Reading the interface of a minibinder against a DUF2442 protein

The starting design is a 93-residue minibinder that lays its second helix and an N-terminal loop against a DUF2442 domain-containing protein from Herbaspirillum. All structures and outcomes here are computed, and none has been checked by experiment.

Target: MRWEVVELKQCGKYALQVRFRDGMEGSVRFLPSFFRGVFAELQDPAQFSRVRLVDGVVTWPGELDLAPDAMHDEIKRNGQWLLA

Starting design: SNSLPDAMPPANPTPEEIEEYRKATKERLEEAIEKYDDIEDLKARVKWYKKRGERVLKLSLPEGSKDFKKLKKEFKKDFDELEKKVKEKEKKQ

Co-folded model of the target and the binder:
């Protein structure tokens, strides 16, 4: 699908650069307030850096993921996805 | 912003938090079905969230519990309705 992620790079302490199947690119940035609940451990930079692609989905160990269609929609609207 | 459908629910969510996730997911998909005309895209979105909902239940509740069975039935009802809406939109094109 056009909103599947095909390239992922960490481009800052709490920032990702992504490219989608349709060629669109954008950033995903994380404010400290996002790191709650299941995402709390990702505030540790060593854990955050374990991000990878699984079948077009931005994923961390423990089956933590970000919805790729929502990511695509938000980046299309605002140029980036800011998670708080 | 409703970030729950965009990411996994909290660790060890209560049945109420899973219910909120279910409702938010349904609402987001209904908005997508209204907004977008690409039927294959809509089918893929519904399928993706259906599989994610199954994963949420399995990770969050003991299989066979009353809460698990109730929420599984409610998720199924929602996704059956969403699949029907996509099919209805397809027929109008």
């Amino acid at each position: 699908m056009r909103w599947e992620v095909v390239e992922l790079k960490q481009c800052g302490k709490y920032a990702l650069q992504v490219r989608f199947r349709d060629g669109m690119e954008g950033s995903v940035r994380f404010l400290p307030s996002f790191f709650r609940g299941v995402f709390a451990e990702l505030q540790d930079p060593a854990q955050f850096s374990r991000v990878r692609l699984v079948d077009g989905v931005v994923t961390w160990p423990g089956e933590l993921d970000l919805a790729p269609d929502a990511m695509h929609d938000e980046i299309k609207r605002n140029g980036q996805w800011l998670l708080a | 912003s409703n970030s729950l459908p965009d990411a996994m629910p909290p660790a060890n969510p209560t049945p109420e938090e899973i219910e909120e996730y279910r409702k938010a997911t349904k609402e987001r998909l209904e908005e997508a079905i209204e907004k977008y005309d690409d039927i294959e895209d809509l089918k893929a979105r519904v399928k993706w969230y259906k599989k994610r909902g199954e994963r949420v239940l399995k990770l969050s509740l003991p299989e066979g519990s009353k809460d698990f069975k109730k929420l599984k039935k409610e998720f199924k009802k929602d996704f059956d309705e969403l699949e029907k809406k996509v099919k209805e939109k397809e027929k109008k094109q």

Along that helix, binder W48 and Y49 cover the target's surface around A67, while R45, R52 and R55 pair with acidic target residues. Each mutant carries two replacements in the binder and is compared with the reference, the best design so far.

Q: Binder P10 grazes target V38, and L59 grazes target E63. What do P10Q and L59W do?

A: Predicted affinity decreases. W59 rests against E63, but binder D6 loses its backbone hydrogen bond to target A67 and A7 leaves target F39. Removing proline may loosen the loop.

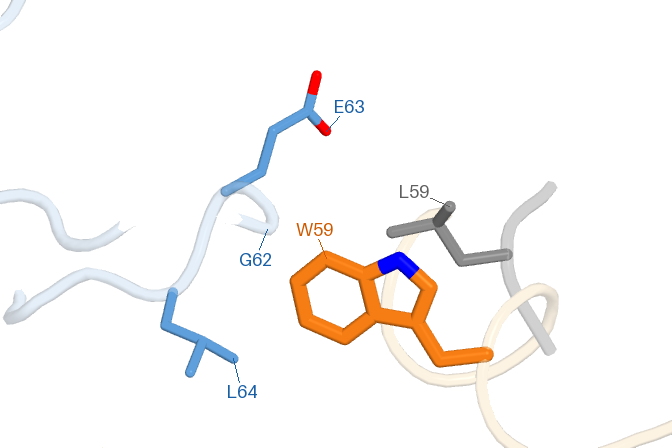
L59W near target G62, E63 and L64, with the old side chain gray, the new one orange and target residues blue. These views use one predicted model apiece and draw its polar contacts as dashes; only those that persist from model to model count as bonds in the text.

Q: Binder D41 forms a salt bridge with target R2 and a hydrogen bond with W3, while R52 pairs with target D65. How do D41T and R52N fare?

A: The mutant is predicted to bind much worse and has no reliable placement. Both replacements remove a charge partner, so either could be responsible.

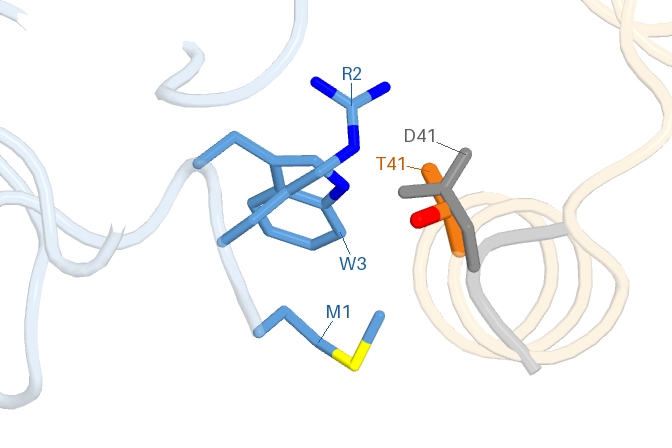
D41T, overlaid on the earlier pose, near target M1, R2 and W3.

Q: Binder D6 touches target W81 and bonds to A67 through its backbone, while A44 sits against target M1 and W3. What follows from D6N and A44L?

A: The pair is computed to be unfavorable. The side-chain contacts persist, but the backbone bond disappears. Leucine reaches no new partner and may crowd the site.

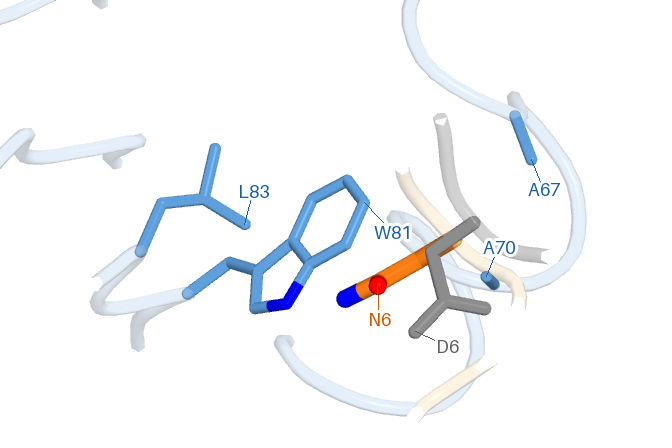
D6N near target A67, A70, W81 and L83.

Q: Binder R28, on the first helix, has no lasting target contact, and A44 meets target M1 and W3. What about R28Y and A44G?

A: Predicted affinity increases, and this mutant becomes the reference. Y28 hydrogen-bonds to target D69, G44 only brushes its neighbors, and binder W48 gains contact with target D65, although D6 loses its backbone bond. The tyrosine plausibly adds an anchor, but glycine may contribute too.

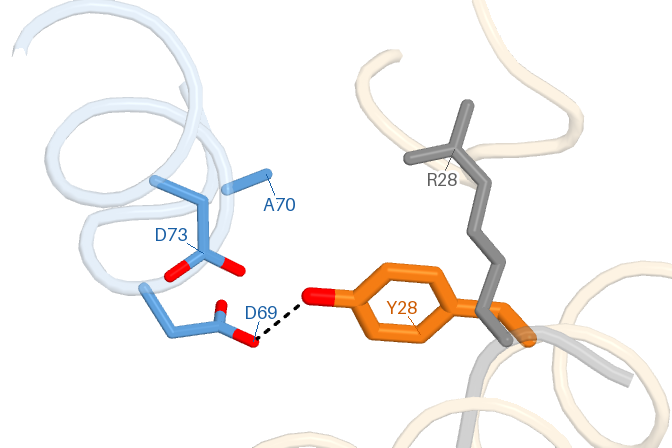
R28Y near target D69, A70 and D73.

Q: Binder Y36 hydrogen-bonds to target D73, and R55 forms salt bridges with target E63 and D65. What happens with Y36L and R55G?

A: Predicted affinity decreases sharply. Neither new residue holds the target, and binder D6, W48 and Y49 also lose contacts. Losing polar anchors on both flanks probably loosens the center.

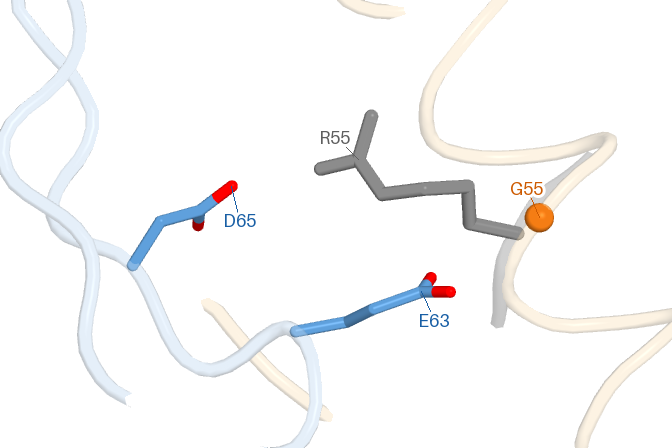
R55G near target E63 and D65.

Q: Binder W48 lies against target W3, V57, D65, A67 and P68, while L59 skims target G62 and E63. How do W48K and L59N compare?

A: They are computed to be very unfavorable, leaving the binding position uncertain. A thin, charged lysine is probably a poor substitute for a broad ring on this largely nonpolar patch.

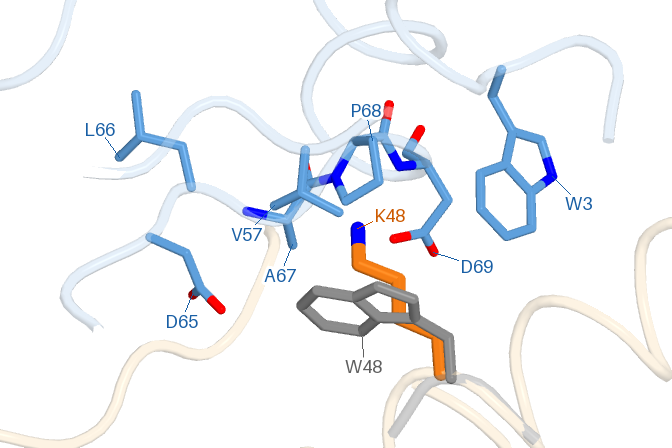
W48K, overlaid on the earlier pose, near target W3, V57, A67 and P68.

Q: Binder Y36 bonds to target D73, and G44 brushes target M1 and W3. Where do Y36H and G44L lead?

A: This mutant is predicted to bind worse. H36 keeps the hydrogen bond, L44 presses on M1 and binder Y28 reaches target A70, but W48 loses target D65. Bulk at position 44 may displace the helix.

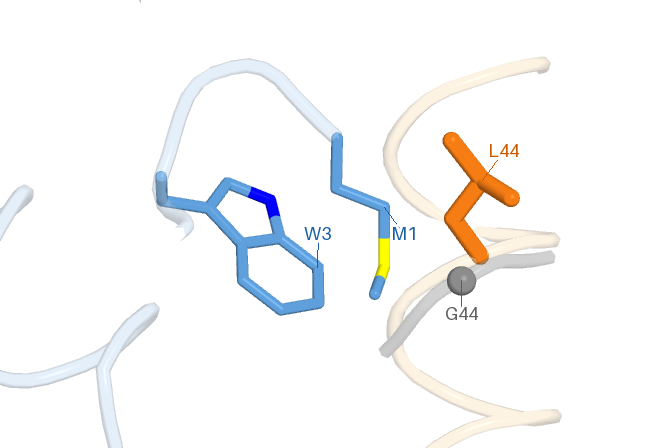
G44L near target M1 and W3.

Q: Binder W48 covers the patch around target P68, and Y49 touches target A67 and hydrogen-bonds to D69. What do W48Q and Y49L do?

A: Predicted affinity decreases greatly, and no dependable complex emerges. Losing both rings probably strips away much of the central contact surface.

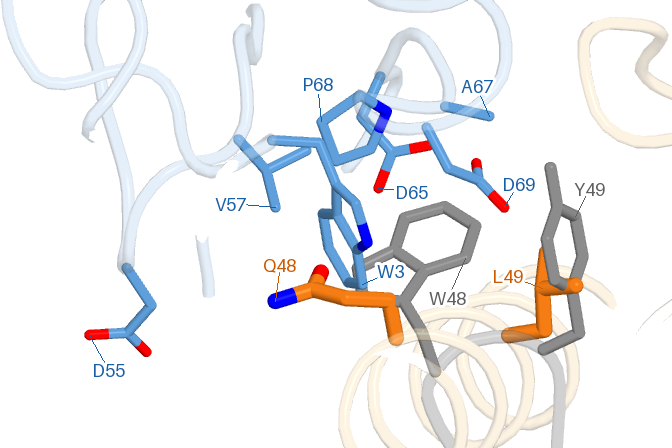
W48Q and Y49L near target V57, A67, P68 and D69.

Q: Binder D41 engages target R2 and W3, while Y49 engages target A67 and D69. What comes of D41V and Y49E?

A: The mutant is predicted to bind far worse, with its placement unresolved. Valine's side chain cannot hydrogen-bond, and glutamate would likely repel D69.

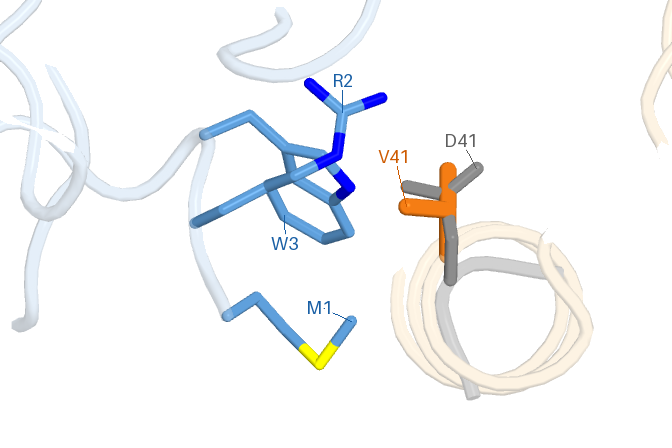
D41V, overlaid on the earlier pose, near target M1, R2 and W3.

Q: Binder D6 rests on target W81, and Y28 bonds to target D69. How do D6I and Y28D fare?

A: They are computed to be strongly unfavorable. Neither new residue keeps a steady contact. Aspartate at position 28 is short and probably clashes in charge with target D69 and D73.

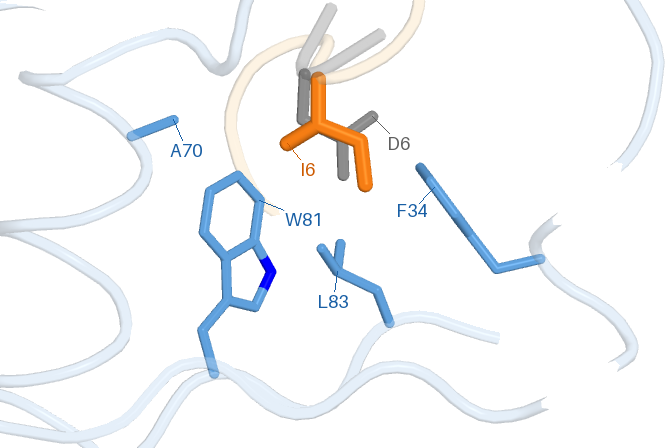
D6I near target F34, A70, W81 and L83.

Q: Binder P10 skims target G37 and V38. R45 lies against target W3 and pairs with D69 and D73, despite the like-charged R2 nearby. What about P10A and R45Y?

A: Predicted affinity decreases steeply, and the binder cannot be placed with confidence. Tyrosine cannot replace arginine's salt bridges, which is the likelier cause.

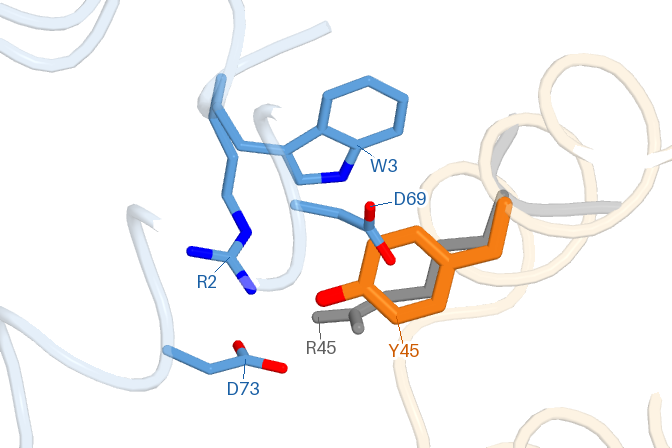
R45Y, overlaid on the earlier pose, near target R2, W3, D69 and D73.

Q: Binder P5 just reaches target A67, and Y28 bonds to target D69. What follows from P5R and Y28L?

A: This mutant is predicted to bind worse. R5 pairs with target E74 and touches W81, but both it and binder K35 lie near the positive target R77. L28 makes no steady contact. The repulsion and lost hydrogen bond may outweigh the gains.

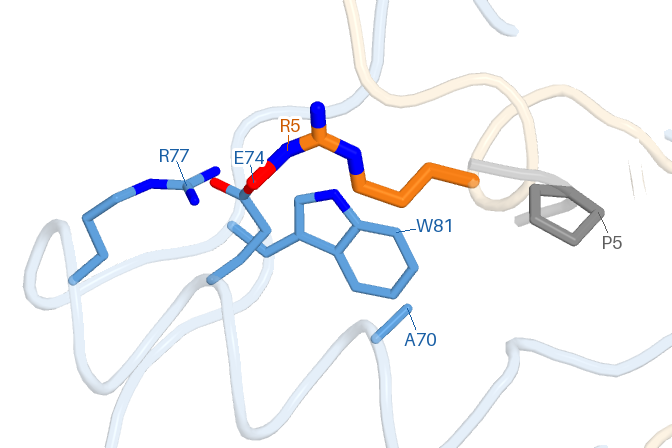
P5R, with the old binder overlaid on the new pose, near target E74, R77 and W81.

Q: Binder Y28 bonds to target D69, and L59 skims target G62 and E63. What happens with Y28D and L59A?

A: Predicted affinity decreases markedly. Both positions disengage, binder D6 leaves target W81, and R55 loses its salt bridge to target E63. A second large loss involving Y28D suggests that an acid is unwelcome here.

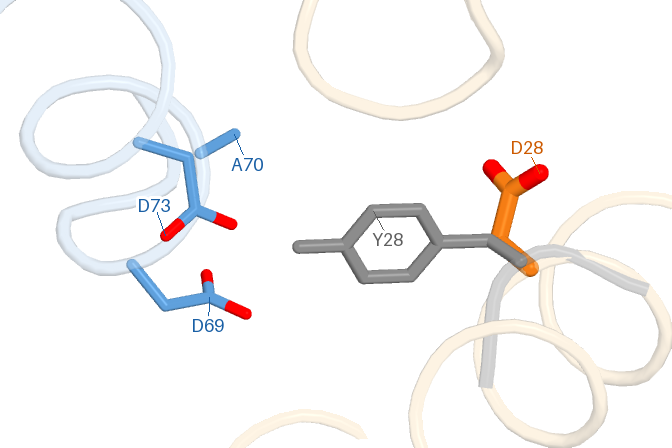
Y28D near target D69, A70 and D73.

Q: Binder P9 grazes target V38, while Y49 touches target A67 and bonds to D69. How do P9K and Y49W compare?

A: The pair is computed to be favorable and becomes the reference. K9 nestles against V38 and forms a backbone hydrogen bond with it, perhaps because lysine has the amide hydrogen that proline lacks. W49 retains the A67 contact and D69 bond. Binder Y28 settles onto target D69 and A70, and R52 bonds to the backbone of target D65. Either replacement could drive the gain.

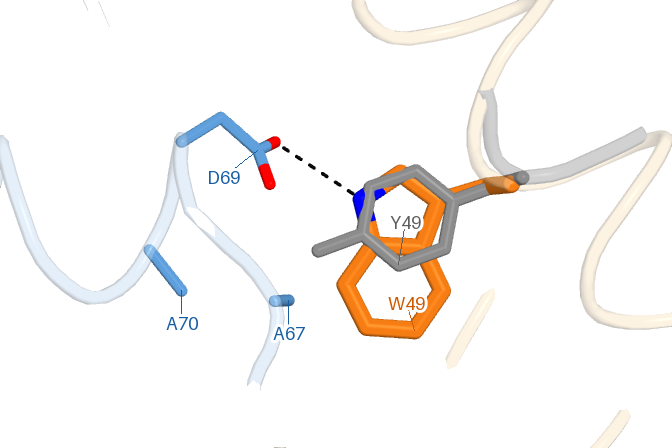
Y49W near target A67, D69 and A70.

Q: Binder M8 brushes target R36, and W48 covers target V57, D65, A67 and P68. What do M8V and W48L do?

A: The mutant is predicted to bind much worse, and the binder shifts. V8 makes no lasting contact, L48 reaches only target W3 and P68, and binder K9 and R52 lose their bonds to the target backbone. Leucine seems too small for the patch.

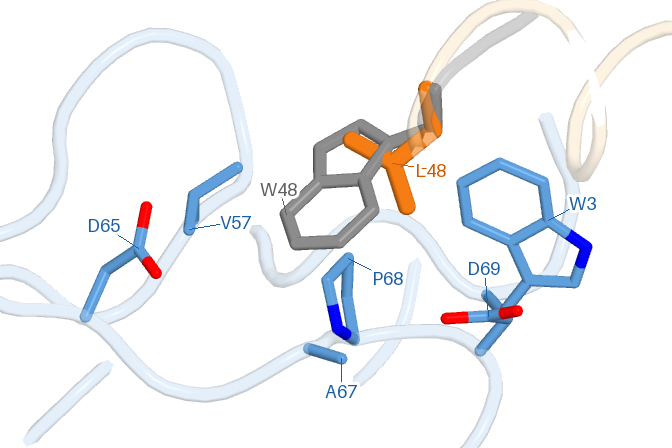
W48L near target W3, V57, D65, A67 and P68.

Q: Binder P10 skims target G37 and V38, and W48 spans the same central patch. Where do P10Y and W48L lead?

A: Predicted affinity decreases heavily. Y10 remains marginal, L48 again meets only target W3 and P68, and the same backbone bonds vanish. This repetition points to the missing tryptophan.

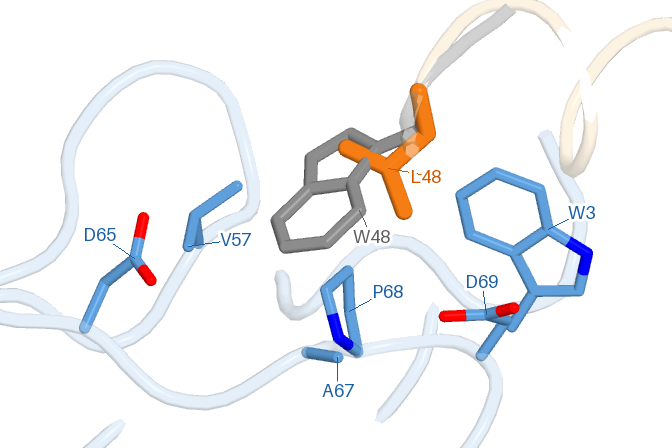
W48L near target W3, V57, A67, P68 and D69.

Q: Binder D41 hydrogen-bonds to target W3, and R52 holds both the side chain and backbone of target D65. What comes of D41W and R52S?

A: They are computed to be highly unfavorable, with no trustworthy docking position. Tryptophan may crowd W3, and serine is short and uncharged.

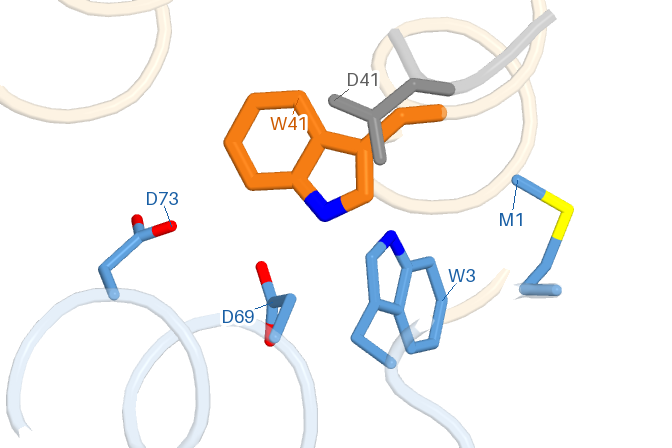
D41W, overlaid on the earlier pose, near target M1, W3, D69 and D73.

Q: Binder Y36 bonds to target D73, while R45 touches target W3 and pairs with D69 and D73. How do Y36N and R45L fare?

A: This mutant is predicted to bind far worse, and its placement is uncertain. Leucine cannot balance the acids, and asparagine may fall short of D73.

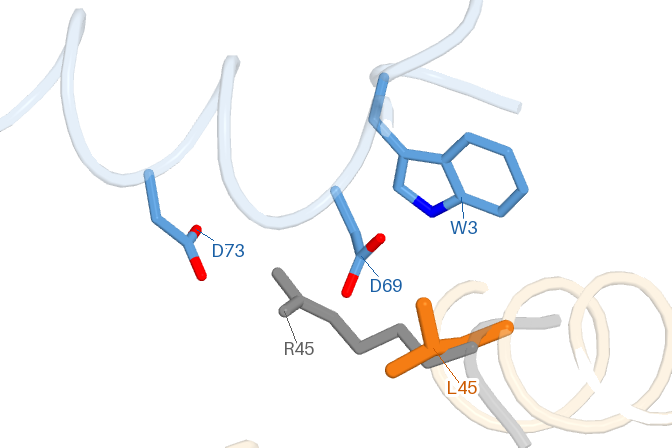
R45L near target W3, D69 and D73.

Q: Binder Y28 touches and hydrogen-bonds to target D69 and A70, while L59 rests on target E63. What about Y28A and L59R?

A: Predicted affinity decreases. A28 loses contact, R59 meets target V38, and binder K9 reaches target F34 and A84. These gains apparently fail to offset Y28's contacts and the lost links from binder Y36 to target D73 and R55 to target E63.

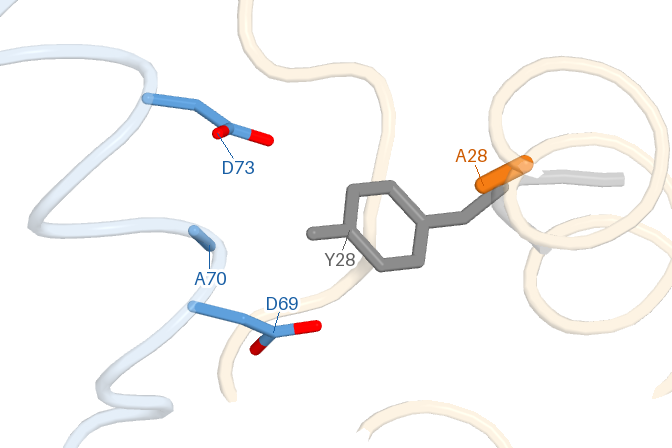
Y28A near target D69, A70 and D73.

The best design overall carries P9K, R28Y, A44G and Y49W. It is predicted to bind far better than the start, with a confidently modelled interface.

Final design: SNSLPDAMKPANPTPEEIEEYRKATKEYLEEAIEKYDDIEDLKGRVKWWKKRGERVLKLSLPEGSKDFKKLKKEFKKDFDELEKKVKEKEKKQ

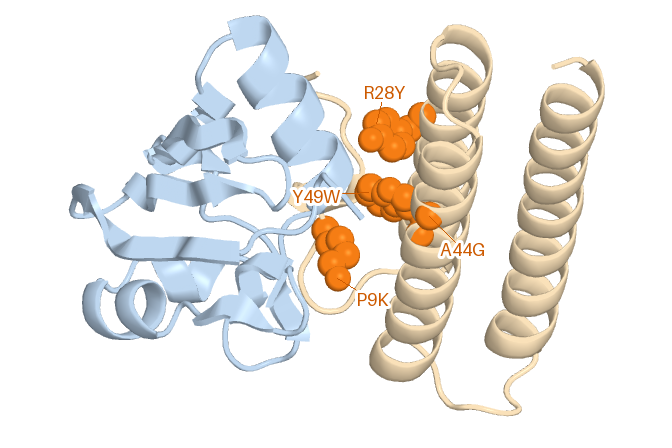
The final complex, with the target pale blue, the binder pale orange and side chains differing from the start as orange spheres.

For this target, the predictions favor a broad aromatic center flanked by polar anchors. Binder W48 covers target V57, A67 and P68, while W49 and Y28 combine ring contacts with hydrogen bonds to target D69. Arginines at binder positions 45, 52 and 55 complement target E63, D65, D69 and D73. Binder Y36 bonds to target D73, D41 to target W3, and the backbone of K9 to target V38.

The predictions favor keeping position 44 small, and they disfavor acids at 28 or 49, smaller side chains at 48, and loss of those arginines. Because every replacement comes with a partner, these individual preferences remain inferences.